Mutating a minibinder against the YdaT domain-containing protein

The target was the bacterial toxin YdaT domain-containing protein from Enterobacteriaceae.

Target sequence: MIIRHENIRCALLAWAAESSQEFVASAIAAAYLDLGGHELPLIRITDPVSQRHESWRNQQNIFHRWLSGETPEQRRKIQLLLPAISEEIPPLLRLRMEFADSIEYRAVIRAREELNRAFDDLLRAVLSGTGGRQADRARDGPATLRQGNP

Starting minibinder: PISPEDALREYLAIVEELKARGYTAEEIDMELSALAERQGLEAAILPEDDAEGLVGEEDNVIYPNPDSPRGAYYARIQVDGKPLVLRVARAQ

Computed backbone of the complex, before any changes:
């Protein structure tokens, strides 16, 4: 399965928002090393207090150097992490990451966004119109049907 | 609010001051990252290989990345004789 860099980025940022960049980076680093990873300079964190600098280095590498994905090398490094990410990321975020490019999934997301916009537009119209009940009666006023001028 | 380009220009001056005070590249990276966060920006010092193709050969020359949706700017720097690249962009 090929997962585009932007889908991985969105998933990791969502995961960090539910937890922290420190927790996410440490989990990924441990899984990467457990899977036999050796190319990337990630460090296993067993004591975050005594390994504060190493923990920060993992965070900076993942979230601020590689995840930006602005060069092929940055994107390649994130792809090397994908097995570790997939193993550790919460299951719902993993599913979103994996299916983000599915035609069916994208169609569902697009339809939901359109529905949400329609509700927002309706709410705005109702609040601006201060209750639309009165508009219907105003349109039917008999005075507007008088004969025209002379 | 300061643009990423203007921030990078200021950060390049801060790099030179911190080098003169004996800061390591990691310490400079930490300081600039914290400053950028306070300014609503993102900053990182990258290995040269991670920014290949985005900077020229001359130090302290600022380059835009026109393909960056966050408006990233890059500049080559040197710390302790090691060539590095400083990136500044709008925060997520």
């Amino acid at each position: 399965m090929i997962i585009r860099h932007e889908n991985i980025r969105c998933a990791l940022l969502a995961w960090a928002a539910e937890s922290s960049q420190e927790f996410v980076a440490s989990a990924i680093a441990a899984a990467y090393l457990d899977l036999g990873g050796h190319e990337l300079p990630l460090i296993r964190i067993t004591d975050p207090v005594s390994q504060r600098h190493e923990s920060w280095r993992n965070q900076q590498n993942i979230f601020h150097r590689w995840l930006s994905g602005e060069t092929p090398e940055q994107r390649r490094k994130i792809q090397l992490l994908l097995p570790a990410i997939s193993e550790e990321i919460p299951p719902l975020l993993r599913l979103r990451m994996e299916f983000a490019d599915s035609i069916e999934y994208r169609a569902v997301i697009r339809a939901r966004e359109e529905l949400n916009r329609a509700f927002d537009d309706l709410l705005r119209a109702v609040l601006s119109g201060t209750g639309g009940r009165q508009a219907d009666r105003a349109r039917d006023g008999p005075a507007t049907l008088r004969q025209g001028n002379p | 609010p300061i643009s990423p380009e203007d921030a990078l220009r200021e950060y390049l001056a801060i790099v030179e001051e911190l080098k003169a005070r004996g800061y390591t590249a990691e310490e400079i990276d930490m300081e600039l990252s914290a400053l950028a966060e306070r300014q609503g920006l993102e900053a990182a010092i990258l290995p040269e290989d991670d920014a290949e193709g985005l900077v020229g050969e001359e130090d302290n020359v600022i380059y835009p990345n026109p393909d960056s949706p966050r408006g990233a700017y890059y500049a080559r720097i040197q710390v302790d004789g090691k060539p590095l690249v400083l990136r500044v962009a709008r925060a997520q």

Every structure and outcome here came from computation, and nothing was measured.

Round 1. With D50Q/A51S/R70D, the binder was expected to bind far less tightly than the starting design, our first reference. All three positions lay in binder loops. D50 had formed a salt bridge with target K77 and backbone hydrogen bonds to T71 and Q74, despite the like charge of E73 nearby. Binder A51 had grazed T71, and binder R70 had sat near the target's positive R9. The variant could not be placed reliably on the target. Losing the charge at 50 may have hurt, but we could not separate the three mutations, and none was kept.

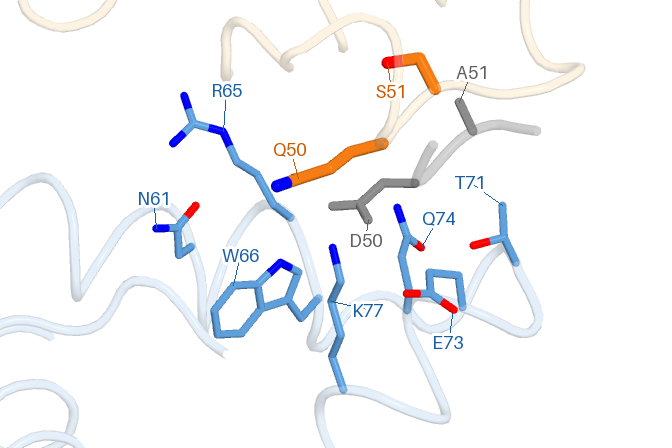
D50Q and A51S near target T71, E73, Q74 and K77, with old side chains in gray, new ones in orange and target residues in blue. Here and below, any dashes link polar atoms that lie close in one sampled model; the description keeps to bonds found in a majority of the models.

Round 2. P1M, applied to the reference, yielded a binder predicted to be looser. Neither proline nor methionine at the binder's N-terminus made lasting contact with the target, so the contacts offered no explanation. The reference stayed.

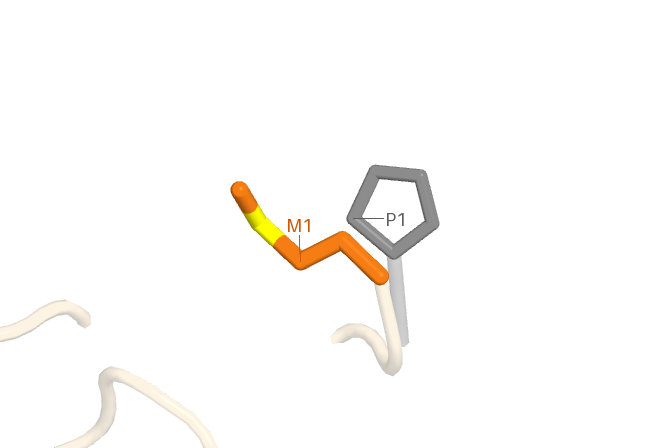
P1M, with no target residue near enough to draw.

Round 3. In the E42Y/A44L/R70A variant, the modelled interaction was greatly weakened. On the binder's first strand, E42 and A44 had both rested against target H64, and E42 had also hydrogen-bonded to it. No dependable complex emerged. Two larger side chains may have crowded that histidine, although R70 changed too, so the blame could not be assigned. We set all three aside.

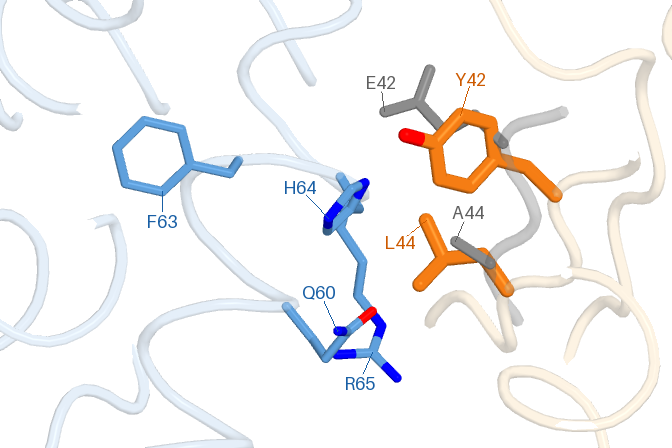
A44L and E42Y beside target Q60, F63, H64 and R65.

Round 4. For the L54K variant, we expected binding to be much weaker than the reference's. Binder L54, in a loop, had lain against target T71; with lysine, the prediction settled on no clear binding mode. Leucine can cover a threonine's methyl group, whereas lysine carries a charge that is costly to shield from water. That suggested a need for a nonpolar side chain, and the leucine stayed.

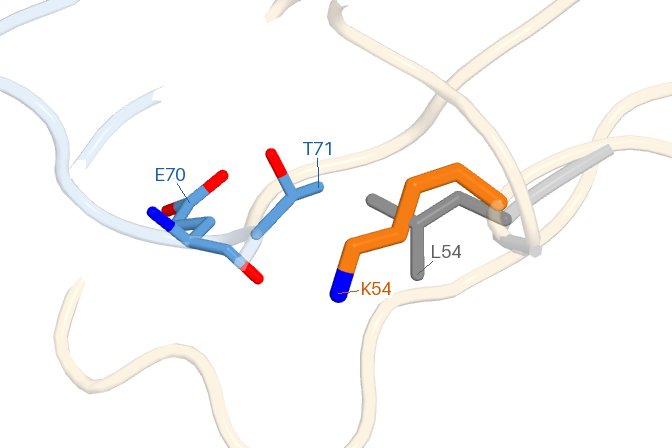
L54K near target E70 and T71, with the variant laid onto the earlier design's pose.

Round 5. With P1M/S33A/D49E, the binder was predicted to bind more tightly, and it became the new reference. In a binder loop, D49 had only brushed target E73. The longer E49 reached target K77 and made a salt bridge, though it also lay near E73's negative charge. On the binder's second helix, S33A gave up a hydrogen bond to target Q60, leaving light contact with W56 and Q60. M1 still had no steady partner. The new salt bridge was a plausible source of the gain, and alanine generally suits helices, but neither mutation was tested alone. P1M, unfavorable by itself, was carried along.

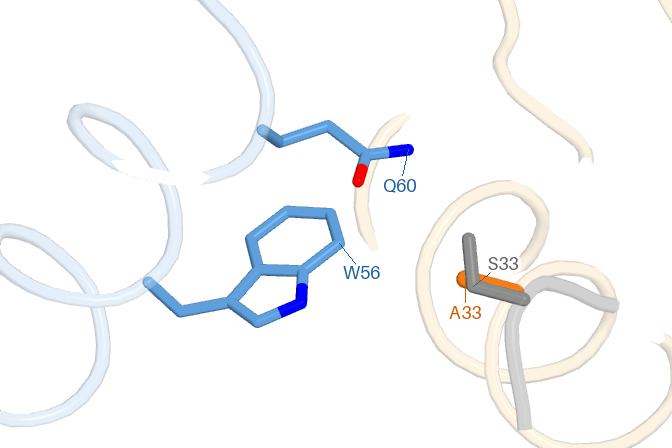
S33A next to target W56 and Q60.

Round 6. A43Y yielded what was computed to be a far looser binder. A43, on the first strand, had hydrogen-bonded to target Q60 through its backbone, and the variant's position on the target was uncertain. Tyrosine has the same backbone groups, so its ring may have disturbed the binder's own packing and shifted the strand. We kept alanine.

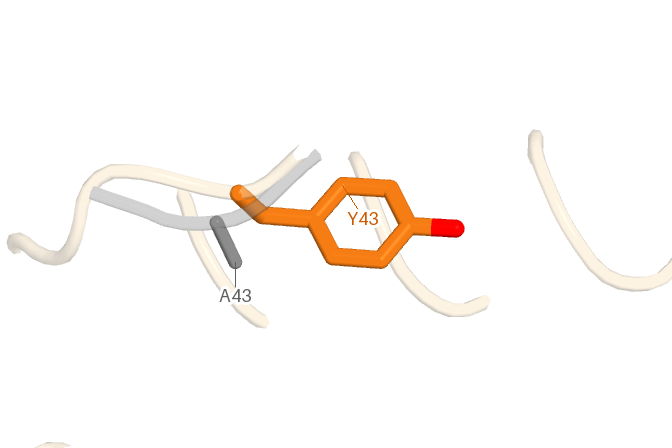
A43Y, with no target residue within drawing range.

Round 7. In the D50F variant, the predicted interaction was severely weakened, and no trustworthy arrangement of the two proteins was found. Phenylalanine could not replace the aspartate's salt bridge with target K77, and its bulk may have upset the loop's backbone bonds to T71 and Q74. This time position 50 had changed alone, which lent weight to our suspicion about D50Q in round 1. D50 stayed.

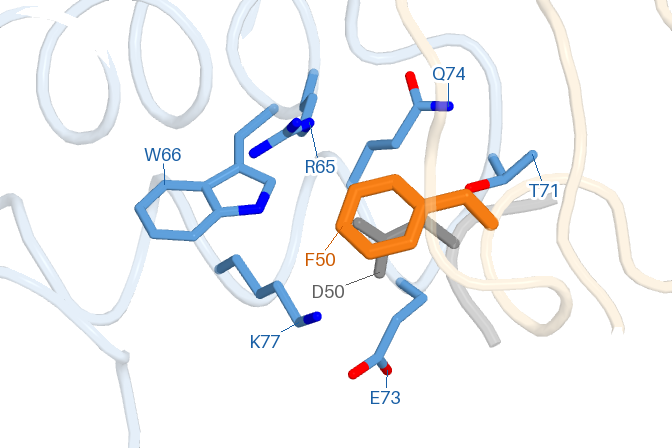
D50F among target R65, W66, T71, E73, Q74 and K77, with the variant laid onto the earlier design's pose.

Round 8. For the A33R/E49Q/A51S variant, we expected far weaker binding than the reference's, and it did not dock convincingly. A33R put a long, positive side chain where alanine had just touched target W56 and Q60. E49Q removed the charge that had paired with target K77, and A51S added a hydroxyl near target T71. Crowding at 33 was one possible cause, but no mutation was isolated, and all were dropped.

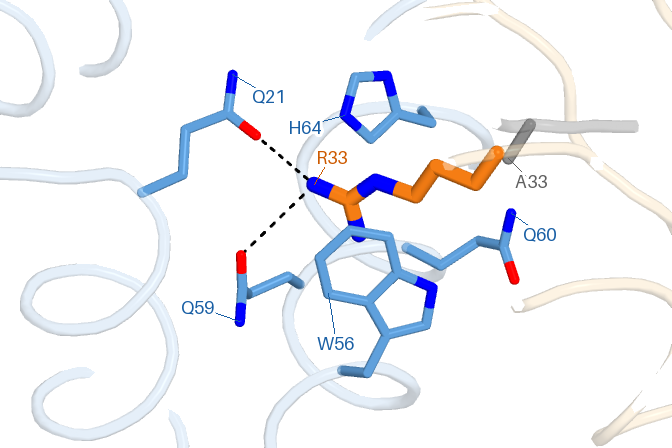
A33R with target Q21, W56, Q59, Q60 and H64.

Round 9. With D29P, the binder was expected to bind much less tightly. From the second helix, D29 had leaned against target W56, hydrogen-bonded to Q60 and formed a salt bridge with R65. The proline variant had no well-defined place on the target. Proline offers neither charge nor side-chain hydrogen bonds, and it tends to break helices, so both the contacts and the fold may have suffered. We retained D29.

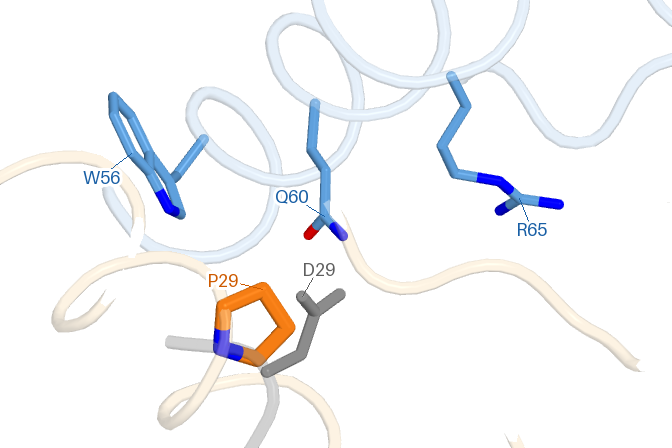
D29P facing target W56, Q60 and R65.

Round 10. P47E, applied to the reference, gave a binder predicted to be tighter, and we carried it forward. This position, in the loop after the first strand, had no persistent target contact before or after, so the contacts did not explain the gain. Removing proline might have let the loop settle more comfortably, but that was conjecture.

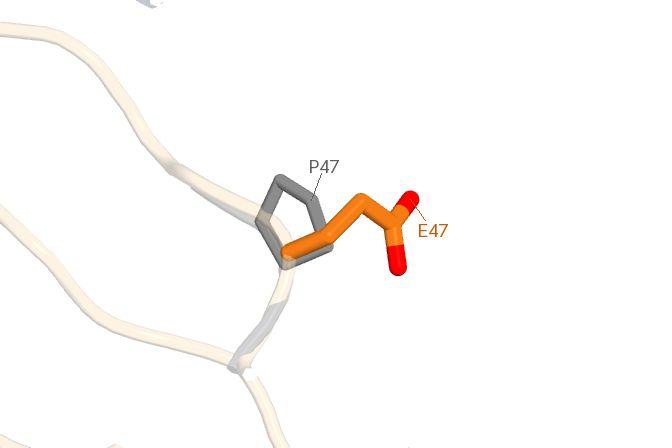
P47E, with no target residue close enough to appear.

Round 11. In the E49R variant, the modelled interaction was about as strong as before. Glutamate had paired with target K77 while sitting near E73; arginine instead lay along E73 and formed a salt bridge with it. With opposite charges side by side, this patch of the target apparently offered a partner for either sign. The reference kept E49.

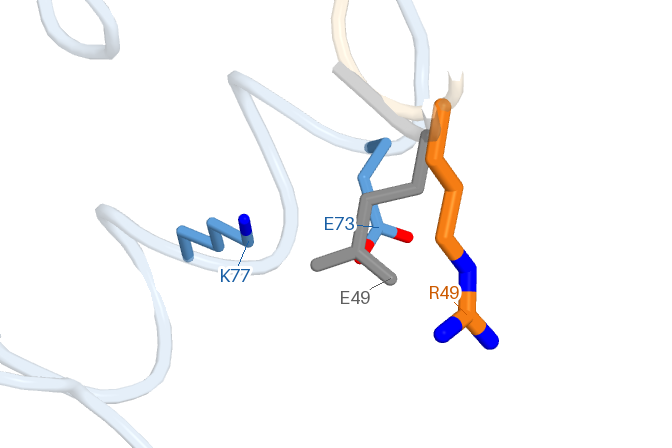
E49R beside target E73 and K77.

Round 12. For the A51G variant, we expected binding on par with the reference's. Alanine and glycine both merely skimmed target T71, suggesting that the methyl group contributed little. That did not tell us whether serine had been harmless in rounds 1 and 8. A51 remained.

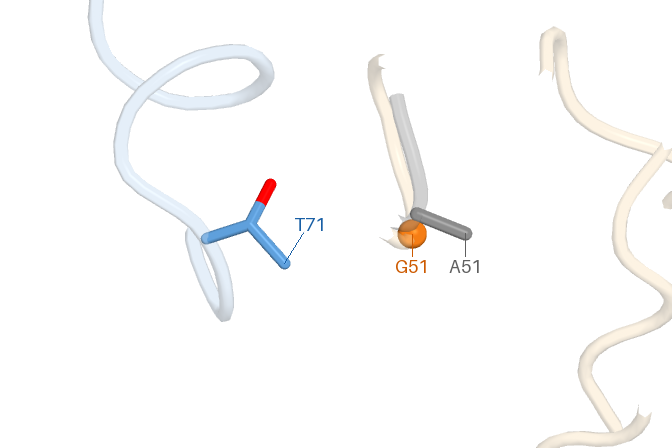
A51G near target T71.

Round 13. With I45V, the binder was predicted to bind about as tightly. This first-strand residue hydrogen-bonded to target R65 through its backbone, and the bond survived. Valine, like isoleucine, is beta-branched and comfortable in strands, which probably kept the backbone in place. The reference was unchanged.

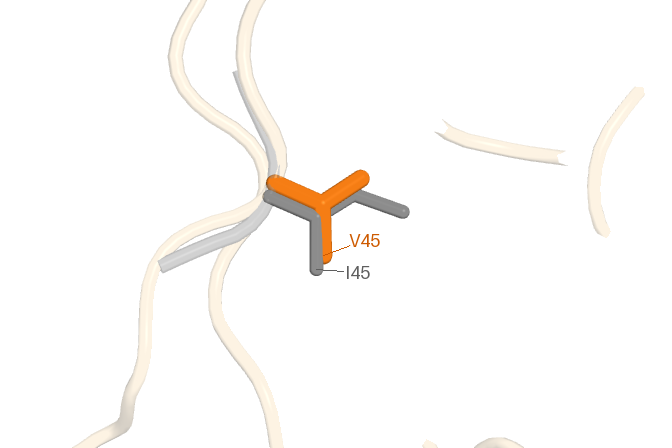
I45V, with no target residue near enough to show.

Round 14. R70N yielded a binder predicted to be tighter, and it became the reference. The neutral asparagine removed a positive charge from beside target R9 and itself only grazed target E70. Its neighbors gained contacts: binder N65 hydrogen-bonded to E70, and binder P69 settled against R9 and E70. Elsewhere, binder E42 lost its hydrogen bond to target H64. Relief of repulsion may have let the loop approach. R70D and R70A had also removed that charge, but their companion mutations could have masked any benefit.

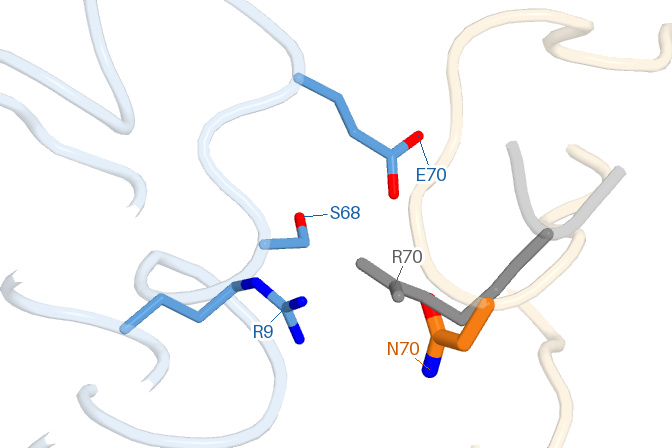
R70N with target R9, S68 and E70.

Round 15. In the P69I variant, the computed strength of the interaction was roughly preserved. Binder P69 had nestled against target R9, S68 and E70, whereas isoleucine only lightly touched E6, R9 and E70. Binder Y74 also stopped resting against E70. These close contacts therefore seemed dispensable, though with no gain we kept proline.

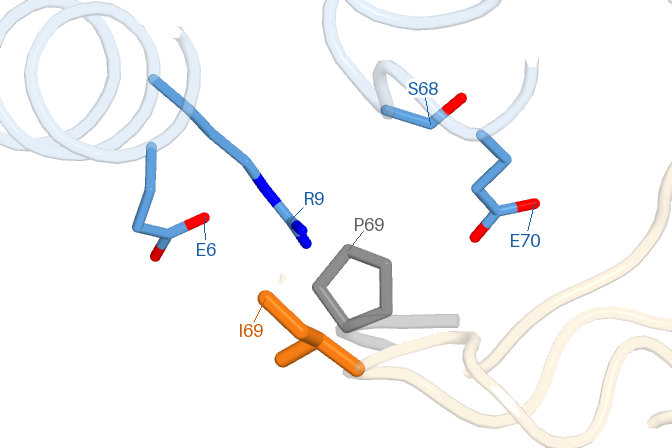
P69I near target E6, R9, S68 and E70.

The best design was the reference from round 14, carrying P1M/S33A/P47E/D49E/R70N. Its interface was modelled with confidence, and it was predicted to bind far more tightly than the starting design.

Final minibinder: MISPEDALREYLAIVEELKARGYTAEEIDMELAALAERQGLEAAILEEEDAEGLVGEEDNVIYPNPDSPNGAYYARIQVDGKPLVLRVARAQ

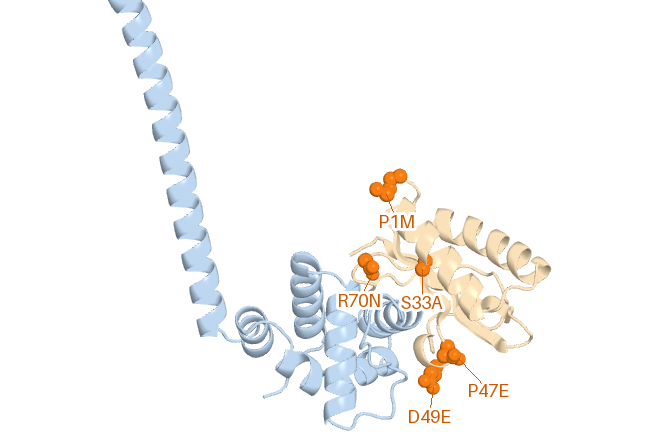
The whole final complex, with the target in pale blue, the binder in pale orange and side chains that differ from the start as orange spheres.

So what did this target want? The predictions favored acidic binder residues facing its basic ones: D29 at R65 and D50 at K77, along with the untested E26 at R57. They favored nonpolar contact from binder L54 at target T71, and the final model also had binder M30 against H53 and W56. The first strand bonded to target Q60 and R65 through its backbone, with a small residue preferred at 43, isoleucine or valine at 45, and E42 and A44 lying against H64. Target E70 was held by hydrogen bonds from binder N65, S68 and Y74 and a salt bridge from R87. Near target R9, neutral asparagine was preferred to arginine at binder position 70, and glutamate was preferred to proline at 47, for unclear reasons. Position 49 accepted either charge, and 51 and 69 allowed some freedom.

The predictions argued against proline at binder position 29, an aromatic ring at 43 or 50, and lysine at 54. More tentatively, since those mutations came only in combinations, they discouraged added bulk at 33, 42 and 44.